# Reading the interface of a minibinder for a PadR family regulator

The target is a PadR family transcriptional regulator from Acidobacteriaceae: MANSHRFDDDLLEKLPLPTASFFVLFALAEEEKHGYRIMQDIRELSEGTFTMGPATLYTTIKKLTDQGLISETLTTIEDRRRTYVLTSTGKRLLGAEFQRQQAVLNLARSRKLLKIGDQK

The starting design is an 85-residue minibinder: SRLKELADIAIELMERMEEHDLEEDDLMYYLWQILEEVMDSEDEDDEDEVFPGGLTVDELYEKGKAILKELRKLIEEKEEEEEEQ

Folding the sequences together gives this model.
Amino acid sequence: MANSHRFDDDLLEKLPLPTASFFVLFALAEEEKHGYRIMQDIRELSEGTFTMGPATLYTTIKKLTDQGLISETLTTIEDRRRTYVLTSTGKRLLGAEFQRQQAVLNLARSRKLLKIGDQK
Amino acid sequence: SRLKELADIAIELMERMEEHDLEEDDLMYYLWQILEEVMDSEDEDDEDEVFPGGLTVDELYEKGKAILKELRKLIEEKEEEEEEQ
């Protein structure tokens, strides 16, 4: 069992994900996308609570690529469009972050705090 | 540099297009490509930056500038129309 947990320990060292990293990975969870589409989808996925300008988005994409969490490809040679896709490591890390957030919400639920903002 | 100046203009135009809900996906994609090429390059002499048709860095700069100038006129015309209403 020790060897089977080594990879998970490496993932846990990267949590919590910075917000920018989380939403880029999230935007790529279901399909590969061009950078412009990632920028659009982040606004929708966050319901407008998080926005990212083009330069910051590109820097985040480059960092995630360097970390091996996403990969870039060309859509066609003719127009040289770049698409990005999660790697298997990126998928596992996104999943681990979802589990981390769910655990926090489960604790808040068990302490009856989910409606704390409804109190007068 | 010319490429940095082009990138700054492209960023501003992309942000203003979103602010005014201009849904010009082909143009937004083109502006994004300009940004990617400029940010991959630390030097104006980077010969690996190519658009379809084999554009040089100098050709990219001049064509991108012309396109951004035309887009800026369209956005200013829309802003003037909105102010008159």

The site spans the target's helical residues Tyr36, Pro54 and Tyr58, with His34 and Arg81 in loops and Arg82 and Tyr84 in strands. The binder meets it mainly through its second helix, helped by its first. Every structure and outcome here is computed, with nothing measured.

Each variant swaps binder residues in the best design so far, called the reference.

## 1. Asp25 and Gln33

Problem: Asp25 hydrogen-bonds to target Tyr36, and Gln33 grazes target Arg80. What follows from changing aspartate 25 to asparagine and glutamine 33 to leucine?

Solution: The variant comes out behind in the prediction. It has no reliable placement on the target, and neither swap can be blamed alone.

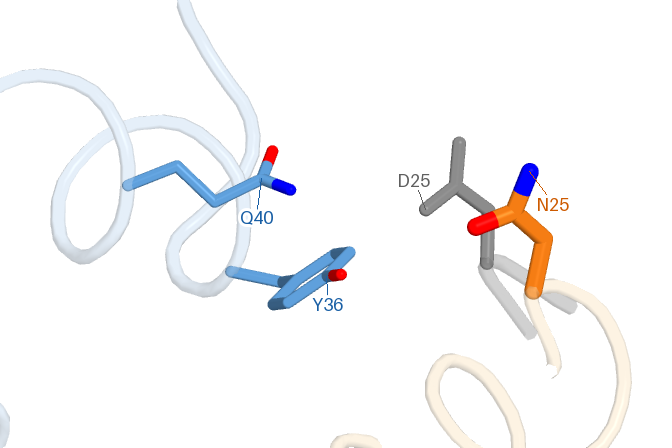
Aspartate 25 to asparagine, overlaid on the reference pose near target Tyr36 and Gln40, with the old side chain gray, the new orange and the target blue. Only one of the repeated predictions is pictured each time, with dashes for its possible hydrogen bonds; the text follows the consensus of the predictions, so the two can differ.

## 2. Gln33

Problem: Gln33 only brushes target Arg80. How does glutamine 33 to lysine fare?

Solution: The calculation disfavors it and leaves the binding mode uncertain. Nearby target arginines may repel the added positive charge.

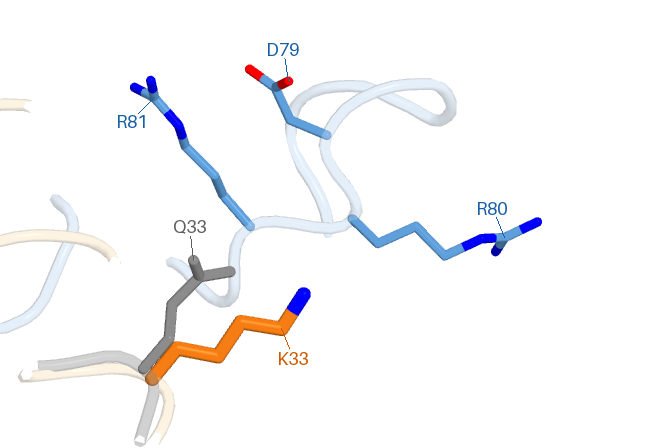
Glutamine 33 to lysine, with target Asp79, Arg80 and Arg81.

## 3. Asp40

Problem: Asp40 hydrogen-bonds to target Tyr58 and forms a salt bridge with target Arg82. What does aspartate 40 to leucine do?

Solution: It is predicted to weaken binding. No dependable pose emerges, plausibly because leucine can supply neither polar interaction.

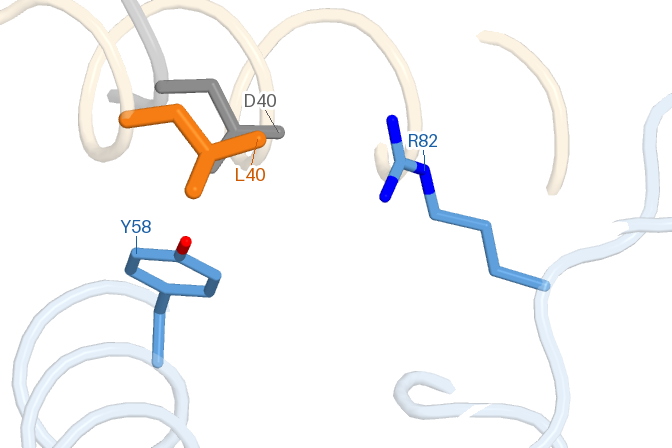
Aspartate 40 to leucine, with target Tyr58 and Arg82.

## 4. Tyr29

Problem: Tyr29 rests against target His34 and Arg81. How does tyrosine 29 to glutamine compare?

Solution: It comes out far ahead in the prediction and becomes the reference. Gln29 touches target Tyr36 and Arg81, while binder Trp32 reaches target Ile61 and binder Gln33 meets Arg81. A less bulky side chain may let the helix seat better.

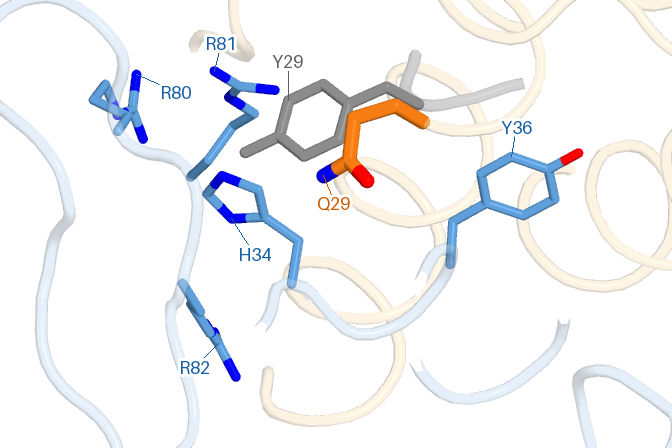
Tyrosine 29 to glutamine, with target His34, Tyr36 and Arg80 to Arg82.

## 5. Trp32

Problem: Trp32 nestles among target Gly35, Pro54, Leu57, Tyr58 and Ile61. What happens with tryptophan 32 to asparagine?

Solution: The calculation strongly disfavors the swap and cannot place the binder reliably. Small, polar asparagine probably leaves this largely hydrophobic pocket unfilled.

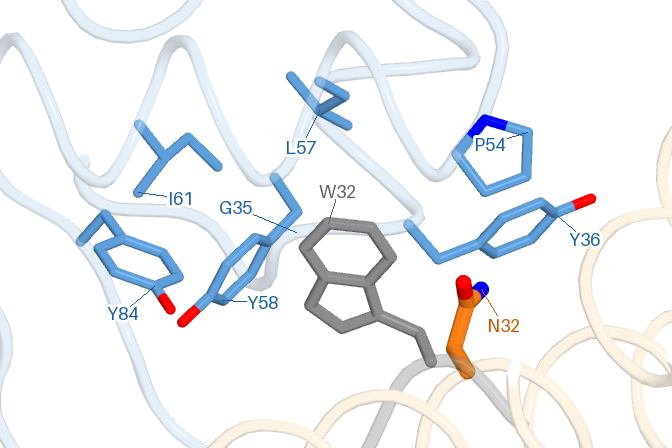
Tryptophan 32 to asparagine, overlaid on the reference pose, with target residues including Pro54, Leu57 and Tyr58.

## 6. Met28 and Met39

Problem: Binder Met28 leans on target Tyr36, and binder Met39 on target Tyr58. What about methionine 28 to isoleucine together with methionine 39 to leucine?

Solution: The pair falls far behind in the prediction, without a trustworthy pose. Branched side chains may fit these rings less well than flexible methionine, though either swap could be responsible.

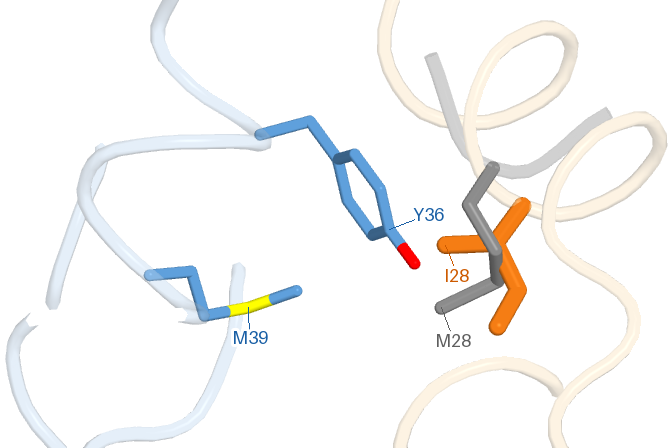
Methionine 28 to isoleucine, with target Tyr36 and Met39.

## 7. Gln33

Problem: Gln33 now hydrogen-bonds to the target's Asp79 backbone and lies against its Arg81. How does glutamine 33 to arginine fare?

Solution: It is predicted to weaken binding greatly. Arg33 keeps both contacts but brings positive charge close to target Arg81. As with lysine, repulsion is the likely cost.

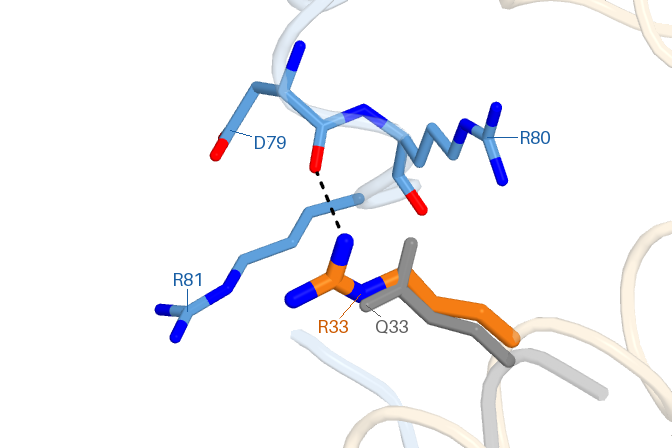
Glutamine 33 to arginine, with target Asp79, Arg80 and Arg81.

## 8. Glu37

Problem: Glu37 forms a salt bridge with target Arg80. What comes of glutamate 37 to lysine?

Solution: The variant is disfavored by the calculation. Lys37 merely skims target Arg82, and binder Asp25 loses its hydrogen bond to target Tyr36. Giving up the salt bridge probably contributes.

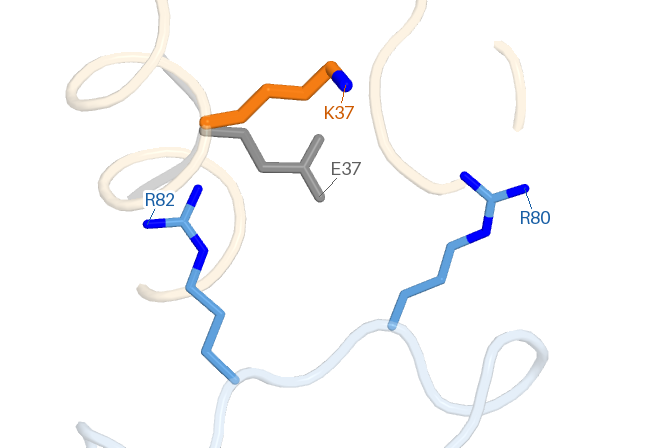
Glutamate 37 to lysine, with target Arg80 and Arg82.

## 9. Met14

Problem: Met14, in the first helix, touches target Pro54. What is the effect of methionine 14 to lysine?

Solution: The prediction puts it far behind, with no well-defined complex. A charge is probably costly against proline's nonpolar ring.

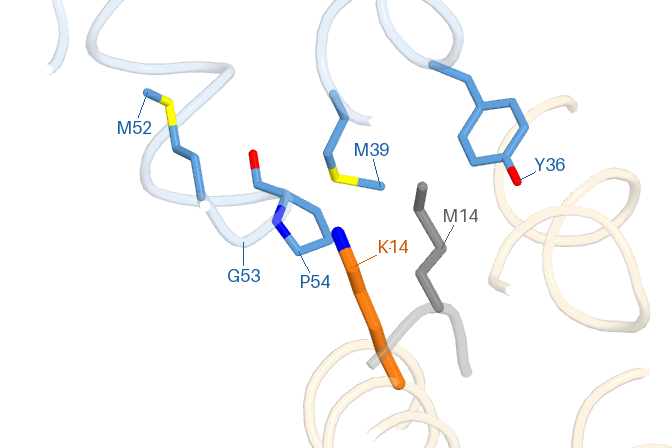
Methionine 14 to lysine, overlaid on the reference pose, with target residues including Met52, Gly53 and Pro54.

## 10. Tyr30

Problem: Tyr30 makes no lasting contact with the target. How does tyrosine 30 to glutamate compare?

Solution: The calculation favors it, making this the reference. Glu30 also stays clear of the target. Binder Ile11 gains contact with target Pro54, while binder Asp25, Trp32 and Leu35 each give up an interaction. These shifts do not explain the gain, though added negative charge may suit the arginine-rich site.

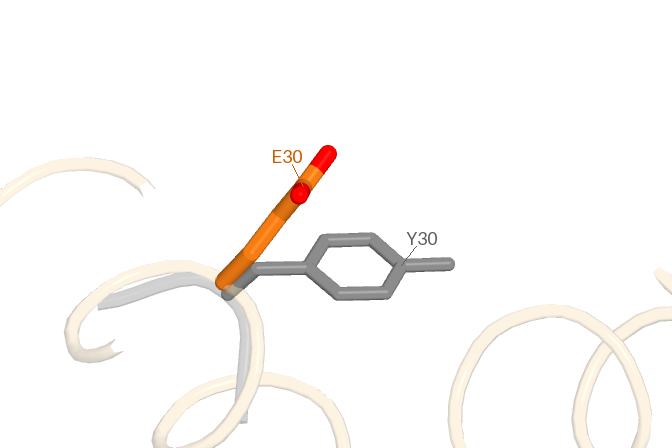
Tyrosine 30 to glutamate, with no target residue close enough to draw.

## 11. Leu35

Problem: Leu35 lightly touches target Pro54. What does leucine 35 to arginine do?

Solution: Binding is predicted to weaken sharply, and the pose becomes uncertain. A long, charged side chain may be hard to accommodate beside this nonpolar patch.

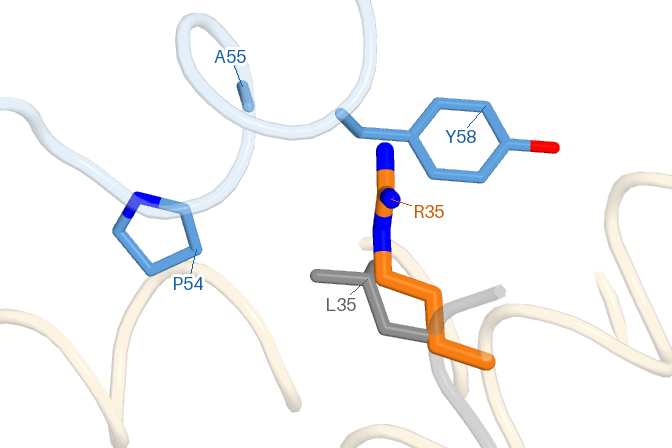
Leucine 35 to arginine, with target Pro54, Ala55 and Tyr58.

## 12. Glu18 and Pro52

Problem: Glu18 forms a salt bridge with target Arg43. Binder loop residue Pro52 rests on target Arg80 and hydrogen-bonds to it through the backbone. What follows from glutamate 18 to leucine plus proline 52 to asparagine?

Solution: The variant comes out behind in the prediction. Leu18 lies against target Met39, while Asn52 only grazes target Arg80 and Arg82. Both positions lose a polar interaction, so either could be responsible.

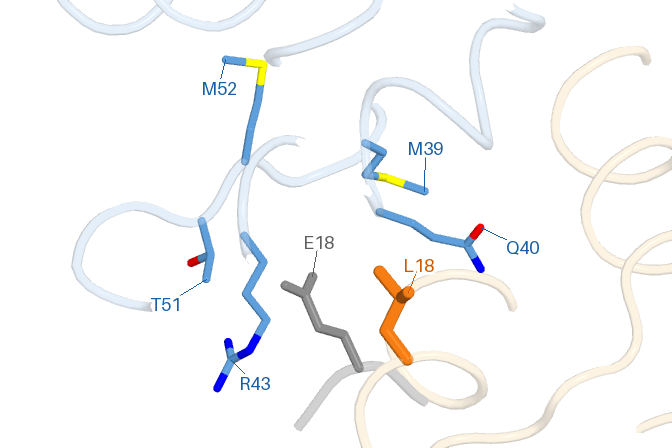
Glutamate 18 to leucine, with target residues including Met39, Gln40 and Arg43.

## 13. Glu37

Problem: Glu37 still pairs with target Arg80. How does glutamate 37 to threonine fare?

Solution: It is heavily disfavored by the calculation. Thr37 makes no steady contact, and binder Gln33 leaves target Arg81. Both lysine and threonine remove the negative charge, suggesting that it matters here.

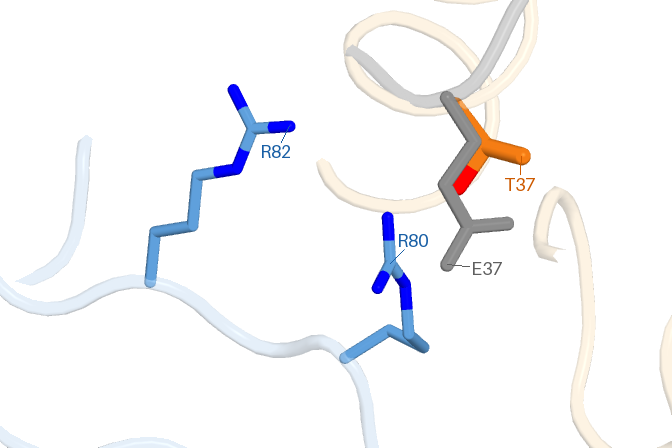
Glutamate 37 to threonine, with target Arg80 and Arg82.

## 14. Glu18

Problem: Glu18 pairs with target Arg43. What happens with glutamate 18 to isoleucine alone?

Solution: The swap is predicted to weaken binding. Ile18 just brushes target Met39 and Arg43. Binder Glu23 picks up Arg43, but binder Asp21 releases it and binder Asp40 releases target Lys62. Hydrophobic contact seems a poor substitute for the original charge pair.

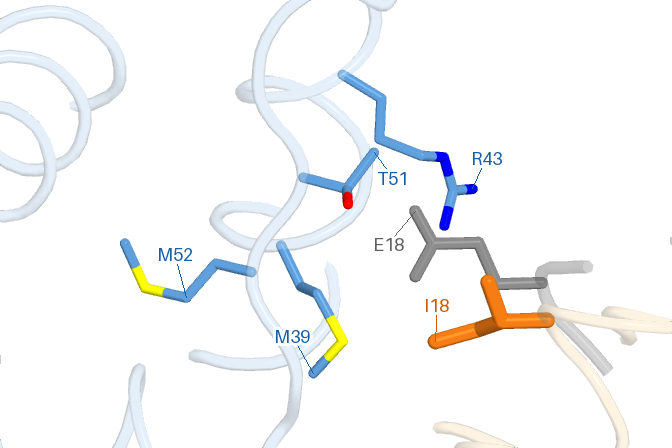
Glutamate 18 to isoleucine, with target Met39, Arg43, Thr51 and Met52.

## 15. Ile11

Problem: Ile11 sits against target Pro54. What comes of isoleucine 11 to leucine?

Solution: It lands far behind in the prediction. Leu11 still touches target Pro54 and adds target Ala55, so the contacts do not explain the drop.

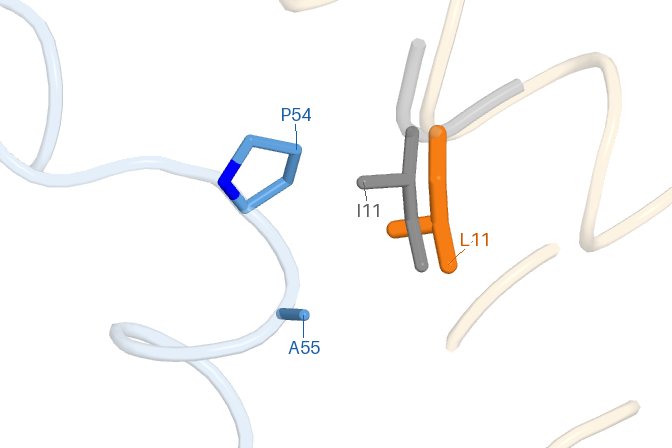
Isoleucine 11 to leucine, with target Pro54 and Ala55.

## 16. Gln29 and Gln33

Problem: Gln29 touches target His34 and Arg81, and Gln33 touches the same arginine. What about glutamine 29 to leucine with glutamine 33 to aspartate?

Solution: The calculation favors the pair, which becomes the reference. Leu29 fits against target His34, Tyr36 and Arg81, while Asp33 hydrogen-bonds to His34 and forms a salt bridge with Arg81. Binder Glu37 also pairs with target Arg82. Nonpolar packing and complementary charge may both help, but their contributions cannot be separated.

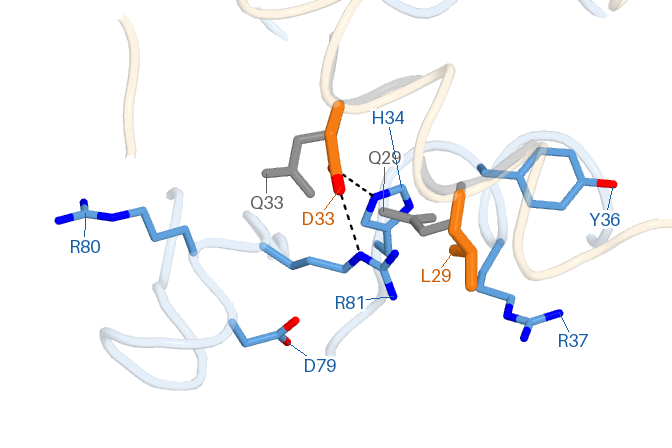
Glutamine 29 to leucine and glutamine 33 to aspartate, with target residues including His34, Tyr36 and Arg81.

## What this target wants

The best design overall carries Leu29, Glu30 and Asp33, and comes out far ahead of the start in the prediction: SRLKELADIAIELMERMEEHDLEEDDLMLELWDILEEVMDSEDEDDEDEVFPGGLTVDELYEKGKAILKELRKLIEEKEEEEEEQ

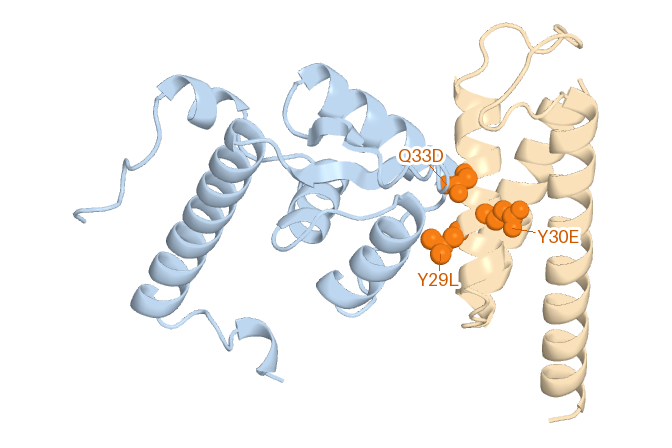
The final complex, with the target pale blue, the binder pale orange and side chains that differ from the start as orange spheres.

The predictions favor a hydrophobic center: binder Trp32 in the pocket by target Pro54, Leu57 and Tyr58, with Ile11 and Met14 against Pro54 and Leu35 retained nearby. Binder Met28 and Met39 cover target Tyr36 and Tyr58, though they were only changed together. Position 29 does better with something smaller than tyrosine.

Around that center, the predictions favor acidic side chains facing the target's positive charges: binder Glu18 at target Arg43, Asp33 at Arg81, and Glu37 and Asp40 at Arg82. Glutamate is also favored at binder position 30, without direct contact.

They disfavor positive charge at binder positions 14, 33, 35 and 37, removing the acids at 18, 37 or 40, and replacing Trp32 with a small polar residue. Even leucine for Ile11 is disfavored, so similar chemistry and extra contacts do not guarantee stronger predicted binding.